The site on the target, a DUF4348 domain-containing protein from an unclassified Mucilaginibacter, posed a mixed chemical problem. Its strands and loops presented greasy side chains, which favor burial, beside charged ones, which need polar partners when water is displaced. All structures and effects on binding here were computed predictions, not measurements.

Target sequence: MTFILKAGLIANLCTLTLFSVSPNTETNWNNGNLGKEVSMHNPSAAQDEQFDAFFKRFNRHADFQLASIVFPLKKITVDDDNKQTVEYISKRAWRYINFAKIQYVVITKDKVSKRDVTILLQIEETGVHIQYKFVSKAGKWYLTLITDEST

Starting minibinder: SMTEKEKKFMRHLVKLKPPFKENKKEAKEEVKEYFKEQGLTDEELEALRKLLYIFLEIWGIPPN

Predicted structure:
């Protein structure tokens, strides 16, 4: 299921609640252990579950955003003939962006794996289609690739 | 939500991929001049100014 949200919405909050853990699981036989839980004490699971918290911070704090990008940042642009152009963005050229505050933008999150999340940025009926690939390394999330397939 | 004219404008920006400068103001002026050559009036360009800012926020990286 895709969450299609306009810019300025707090889209990332909804996914956080899906991982709540209830302590009542220690009560008894009940609930079949389904109170699976945010495993905040499991380093791997906690890192994976924290993408939403990371992405919120990434969007809100310019210094944190800069520190969370692999520079030079690879950007692939795909034209209408599927021809690719590759460029690398320097730290000096990077401009702070808050995806949640860009008017008309709809953001879709695709969790490719525990450590690989793609944020798709679109503006309805305009052909804007830009993917931001985030990868988790050593417990931290980094933007590693931009793929612009806008047509 | 966007008007049909605004959507058309954004579609042109997406295909144009205008030359960038590190200076966002220069990039904005170049895009404005390009669209004036395409027949948009100054009034239309001013009404679309926020779309230019959105475009530059998304693609504000120097092209080469």

The binder had 64 residues, so every higher residue number below belongs to the target. It engaged the site mainly through helices 1 and 3, and served as the first running best.

The first mutant was E6W+L51Y. Glu6 in helix 1 had grazed the target's Tyr104, and Leu51 in helix 3 had rested against it. The predicted result was a large loss of binding relative to the running best. No reliable pose emerged; two bigger rings may have crowded Tyr104.

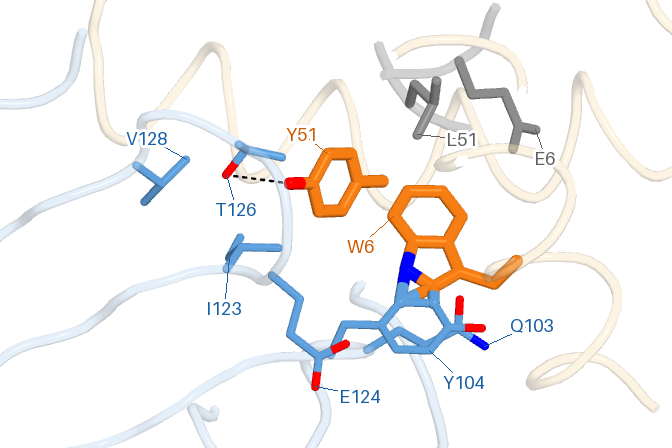
L51Y and E6W near target Tyr104 and Thr126, with old side chains gray, new ones orange and target residues blue. Dashes in these pictures mark polar contacts in a single prediction; some don't hold up in repeat predictions, and the text doesn't count them.

In K17E+E22D+E57L+I61M, Lys17 of helix 1 had touched Thr77, Glu57 of helix 3 had brushed Tyr96 and Ile97, and the other two had lacked steady contacts. Introduced into the running best, these changes produced a steep fall in predicted binding. The binder could not be placed confidently. One suspect was Glu17, whose charge could repel the target's Asp148.

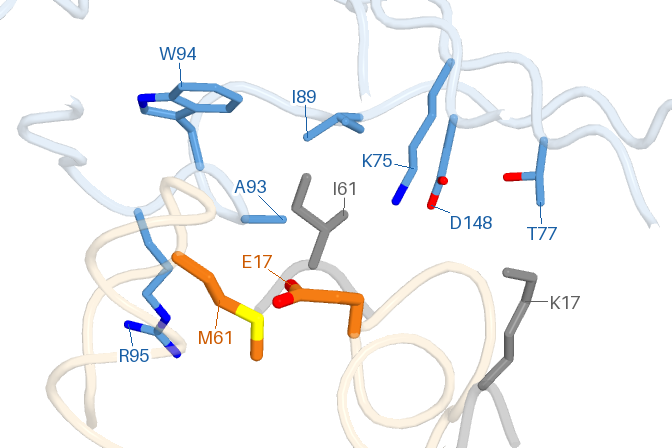
K17E and I61M, laid onto the earlier pose, near target Thr77, Arg95 and Asp148.

R11G+L51F replaced Arg11 of helix 1, which had hydrogen-bonded to the Glu125 backbone and lain against Thr126, along with Leu51 beside Tyr104. Against the running best, it likely lost on binding. Its pose was uncertain. Glycine could not supply arginine's contacts and tends to loosen helices, although the phenylalanine might also have fitted poorly.

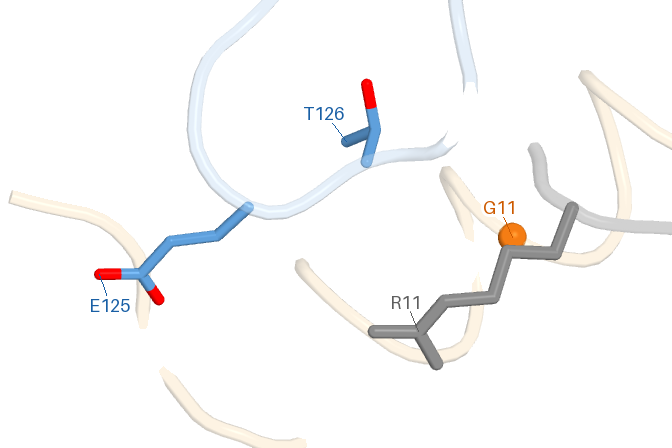
R11G beside target Glu125 and Thr126.

K7Y+P63Q altered Lys7 of helix 1, which had lain along Glu125 and Thr126 and formed a salt bridge with the former, and Pro63, a loop residue without steady contacts. Set against the running best, its predicted binding was far inferior. No dependable pose was found, plausibly because tyrosine could not pair with the acid's charge.

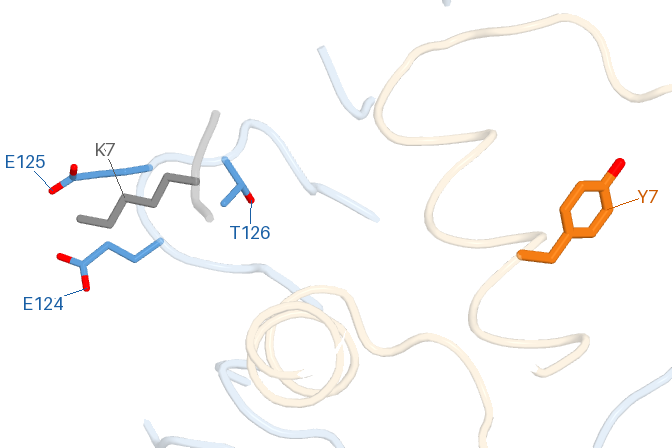
K7Y, laid onto the earlier pose, near target Glu124, Glu125 and Thr126.

In S1M+W59Y, the terminal Ser1 had only skimmed Tyr104, whereas Trp59 of helix 3 had covered Val128, Ile130 and Asp148 and hydrogen-bonded to that aspartate. In terms of predicted binding, the pair made the binder much worse than the running best. The placement was unreliable; perhaps tyrosine's rigid ring held its donor in the wrong place for Asp148.

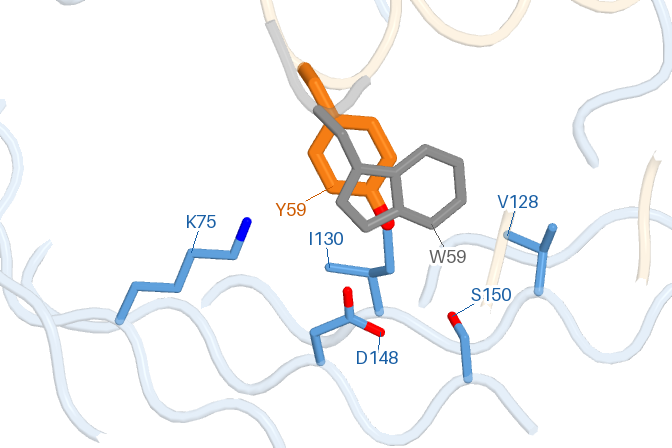
W59Y, laid onto the earlier pose, near target Val128, Ile130 and Asp148.

K17R+K28Y+Q38K+W59Q changed Lys17 on Thr77, Trp59 by Asp148, and two helix 2 residues with no steady contacts. The prediction was that it rendered the binder more potent, and all four changes entered the running best.

In a shifted pose, Arg17 kept Thr77, formed a salt bridge with Asp148 and hydrogen-bonded to the backbones of Val78 and Ser150. Gln59 hydrogen-bonded to Lys75 and Asp148. The Ile58 backbone gained a bond to Tyr132, while Val14 left Val128. The polar network probably outweighed the lost packing, though no single change could be credited.

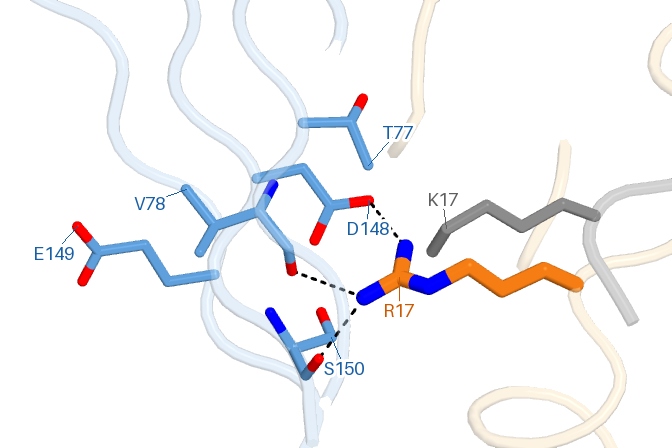
K17R among target Thr77, Val78, Asp148 and Ser150.

K15Q+E22Y+E57N+Q59G came next. Lys15 and Glu22 of helix 1 had barely reached Asp80 and Ala93, Glu57 had leaned on Ile102, and Gln59 had bonded to Lys75 and Asp148. When binding was examined, the predicted result was a loss. The pose moved, Gln15 and Tyr22 found no steady partners, and Asn57 bonded to Arg95. Gly59 kept only a backbone bond to Lys75, so the missing amide may have mattered.

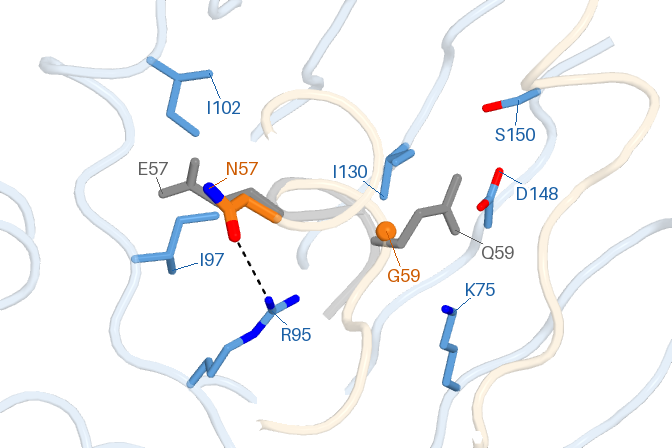
Q59G and E57N near target Lys75, Arg95, Ile102 and Asp148.

K7M+R17K replaced the partners of two target acids: Lys7 at Glu125 and Arg17 at Asp148. Introduced into the running best, it lowered predicted binding. In the altered pose, Met7 preserved the packing without the salt bridge, and Lys17 merely brushed Ser150. Arginine's broad guanidinium group can donate hydrogen bonds in several directions, and charge alone apparently did not replace it.

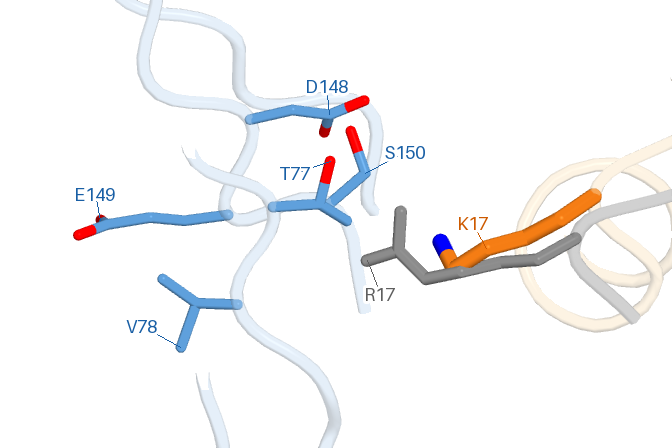
R17K near target Val78, Asp148 and Ser150.

A47G+Y53L changed two helix 3 residues that had made no steady contact with the target. Against the running best, it likely won on binding by a wide margin, and both changes were carried forward. Neither new residue engaged the target. The pose shifted, and the backbone bonds from Ile58 to Tyr132 and from Gln59 to Lys75 disappeared. The contacts did not explain the gain.

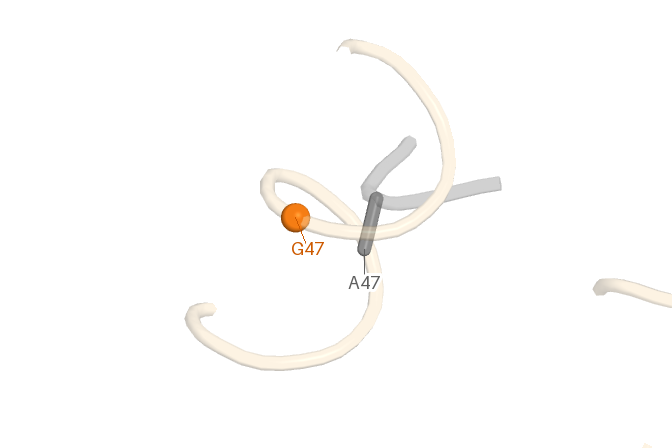
A47G, with no target residue close enough to be drawn.

M2R+P62L altered the binder's terminal loops, where Met2 had nestled against Tyr104 and Thr126, and Pro62 against Arg95. Compared with the running best, its modelled binding was greatly inferior. No trustworthy pose resulted. A charge may have suited methionine's niche poorly, or the tail may have needed proline's stiffness.

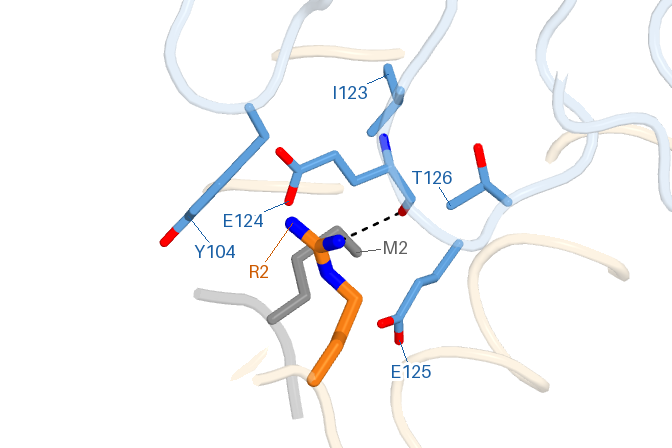
M2R near target Tyr104, Glu125 and Thr126.

M2L+R17Y again changed Met2, together with Arg17, which had held Asp148 and the Ser150 backbone. In binding terms, it presumably left the binder far below the running best. The binder moved, Leu2 kept Tyr104 but not Thr126, and Tyr17 bonded to Lys75 instead. Losing the salt bridge was a plausible cost, and Met10 also came off Val128.

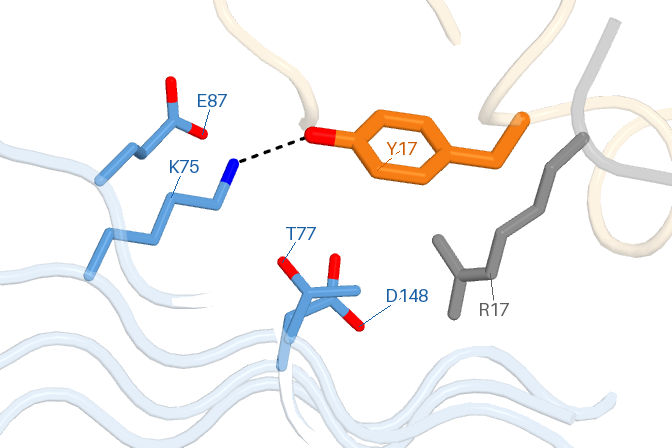
R17Y near target Lys75, Glu87 and Asp148, with the old binder laid onto the new pose.

V14L+R17Q paired another replacement of that arginine with a change at Val14 of helix 1, which had sat against Ser150 and Thr151. It was predicted to render the binder much less potent. No pose could be trusted. Glutamine lacked arginine's reach and charge, and leucine may have been too bulky.

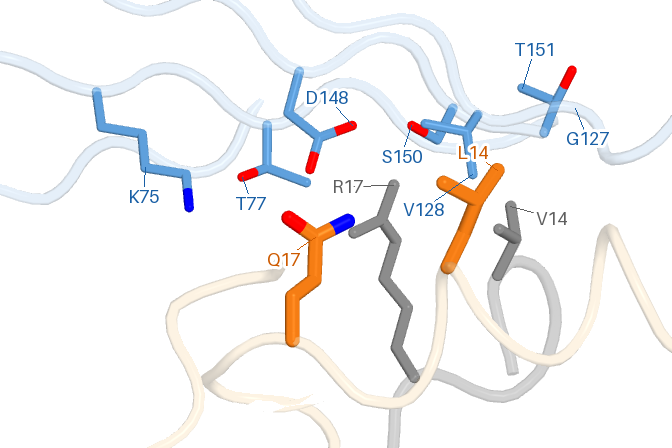
V14L and R17Q, laid onto the earlier pose, near target Asp148, Ser150 and Thr151.

L51T+P62F replaced Leu51 on Tyr104 and Pro62 on Arg95. Binding was examined, and the computed result was a large loss. Neither new residue held a steady contact. As the pose shifted, Lys21 lost a salt bridge with Glu87, Ile58 left Leu121, and Gln59 released Asp148. Threonine may have been too short, which, with the earlier aromatic changes, suggested a leucine-sized space.

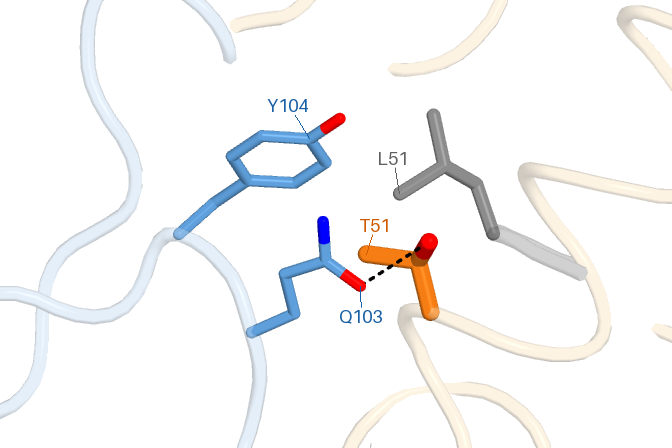
L51T beside target Gln103 and Tyr104, with the old binder laid onto the new pose.

R17K+Q59K changed both residues that had bonded to Asp148, Arg17 also holding Ser150 and Gln59 also holding Lys75. Introduced into the running best, it produced a sharp drop in predicted binding. Lys59 formed a salt bridge with Asp148, but the pose moved, Lys17 had no steady contact, and Lys21 parted from Glu87. One new ion pair apparently could not replace the network, perhaps partly because the target's Lys75 lay nearby.

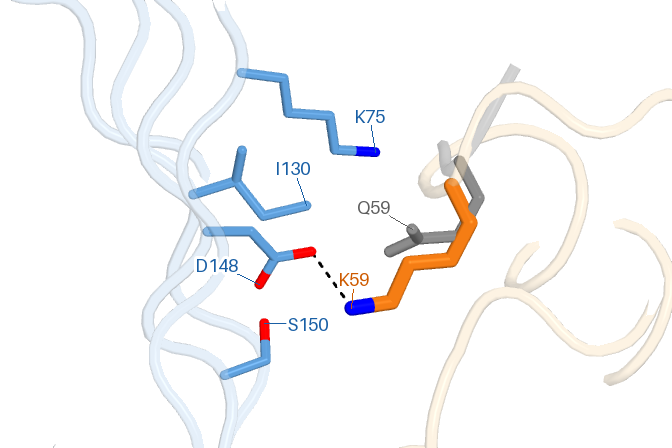
Q59K near target Lys75, Asp148 and Ser150.

K7R+I58M changed Lys7, paired with Glu125, and Ile58 of helix 3, seated on Ile102 and Leu121. Against the running best, it likely lost heavily on binding. Met58 additionally reached Val105, Ile123 and Val128, while Arg7 traded the salt bridge for contact with Thr126 and a bond to the Glu124 backbone. The shifted pose also broke the salt bridges at Asp148 and Glu87. Wider packing seemingly did not repay those losses.

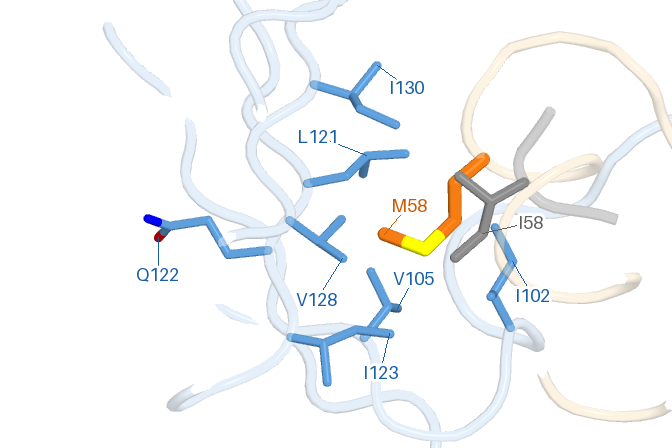
I58M among target Ile102, Val105, Leu121, Ile123 and Val128.

P18G+F35W changed Pro18 in helix 1 and Phe35 in helix 2, neither of which had steadily touched the target. Set against the running best, its predicted binding was superior, and both changes were kept. Neither new residue made steady contact. Lys50 gained a hydrogen bond to Tyr104, while Met10 left Val128, Val14 left Thr151 and Gln59 released Lys75. The contacts offered no clear explanation, and the effect may have arisen within the binder's fold.

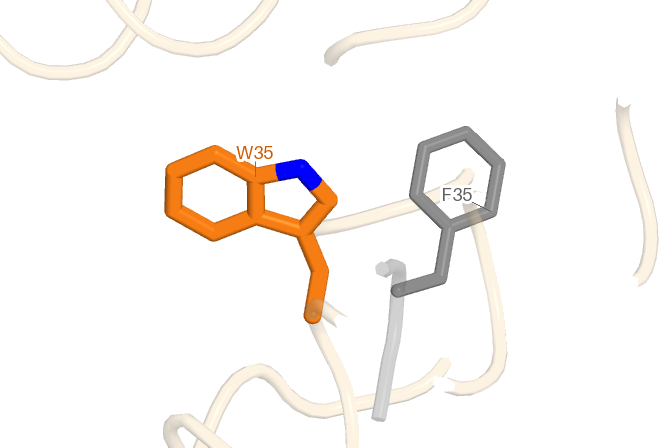
F35W, with no target residue close enough to be drawn.

The overall best design thus carried K17R+P18G+K28Y+F35W+Q38K+A47G+Y53L+W59Q. It had a confidently modelled interface and was predicted to bind far better than the start.

Final sequence: SMTEKEKKFMRHLVKLRGPFKENKKEAYEEVKEYWKEKGLTDEELEGLRKLLLIFLEIQGIPPN

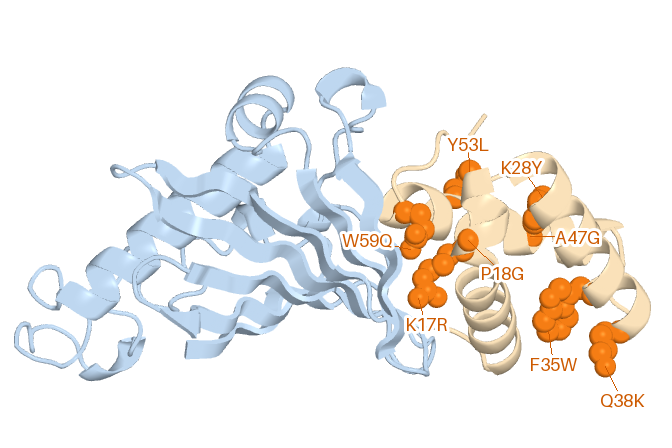
The final complex, with the target pale blue, the binder pale orange and side chains that differ from the start as orange spheres.

For this target, the predictions favored arginine at binder position 17, reaching Asp148 and the Ser150 backbone, with glutamine at 59 also bonding to Asp148. They favored lysines at 7 and 21 opposite Glu125 and Glu87, and Arg11 at the Glu125 backbone. Moderately sized nonpolar side chains supplied the packing: Met2, Leu51 and Ile54 around Tyr104, Met10 on Thr126, Val14 on Ser150, Ile58 on Ile102 and Leu121, and Pro62 on Arg95.

The predictions disfavored mutants that replaced Arg17 or Lys7, put an aromatic ring or threonine at 51, or exchanged salt bridges for broader packing. Changes away from the interface also mattered to predicted binding. Because every mutant combined changes, each preference for a single position remained an inference.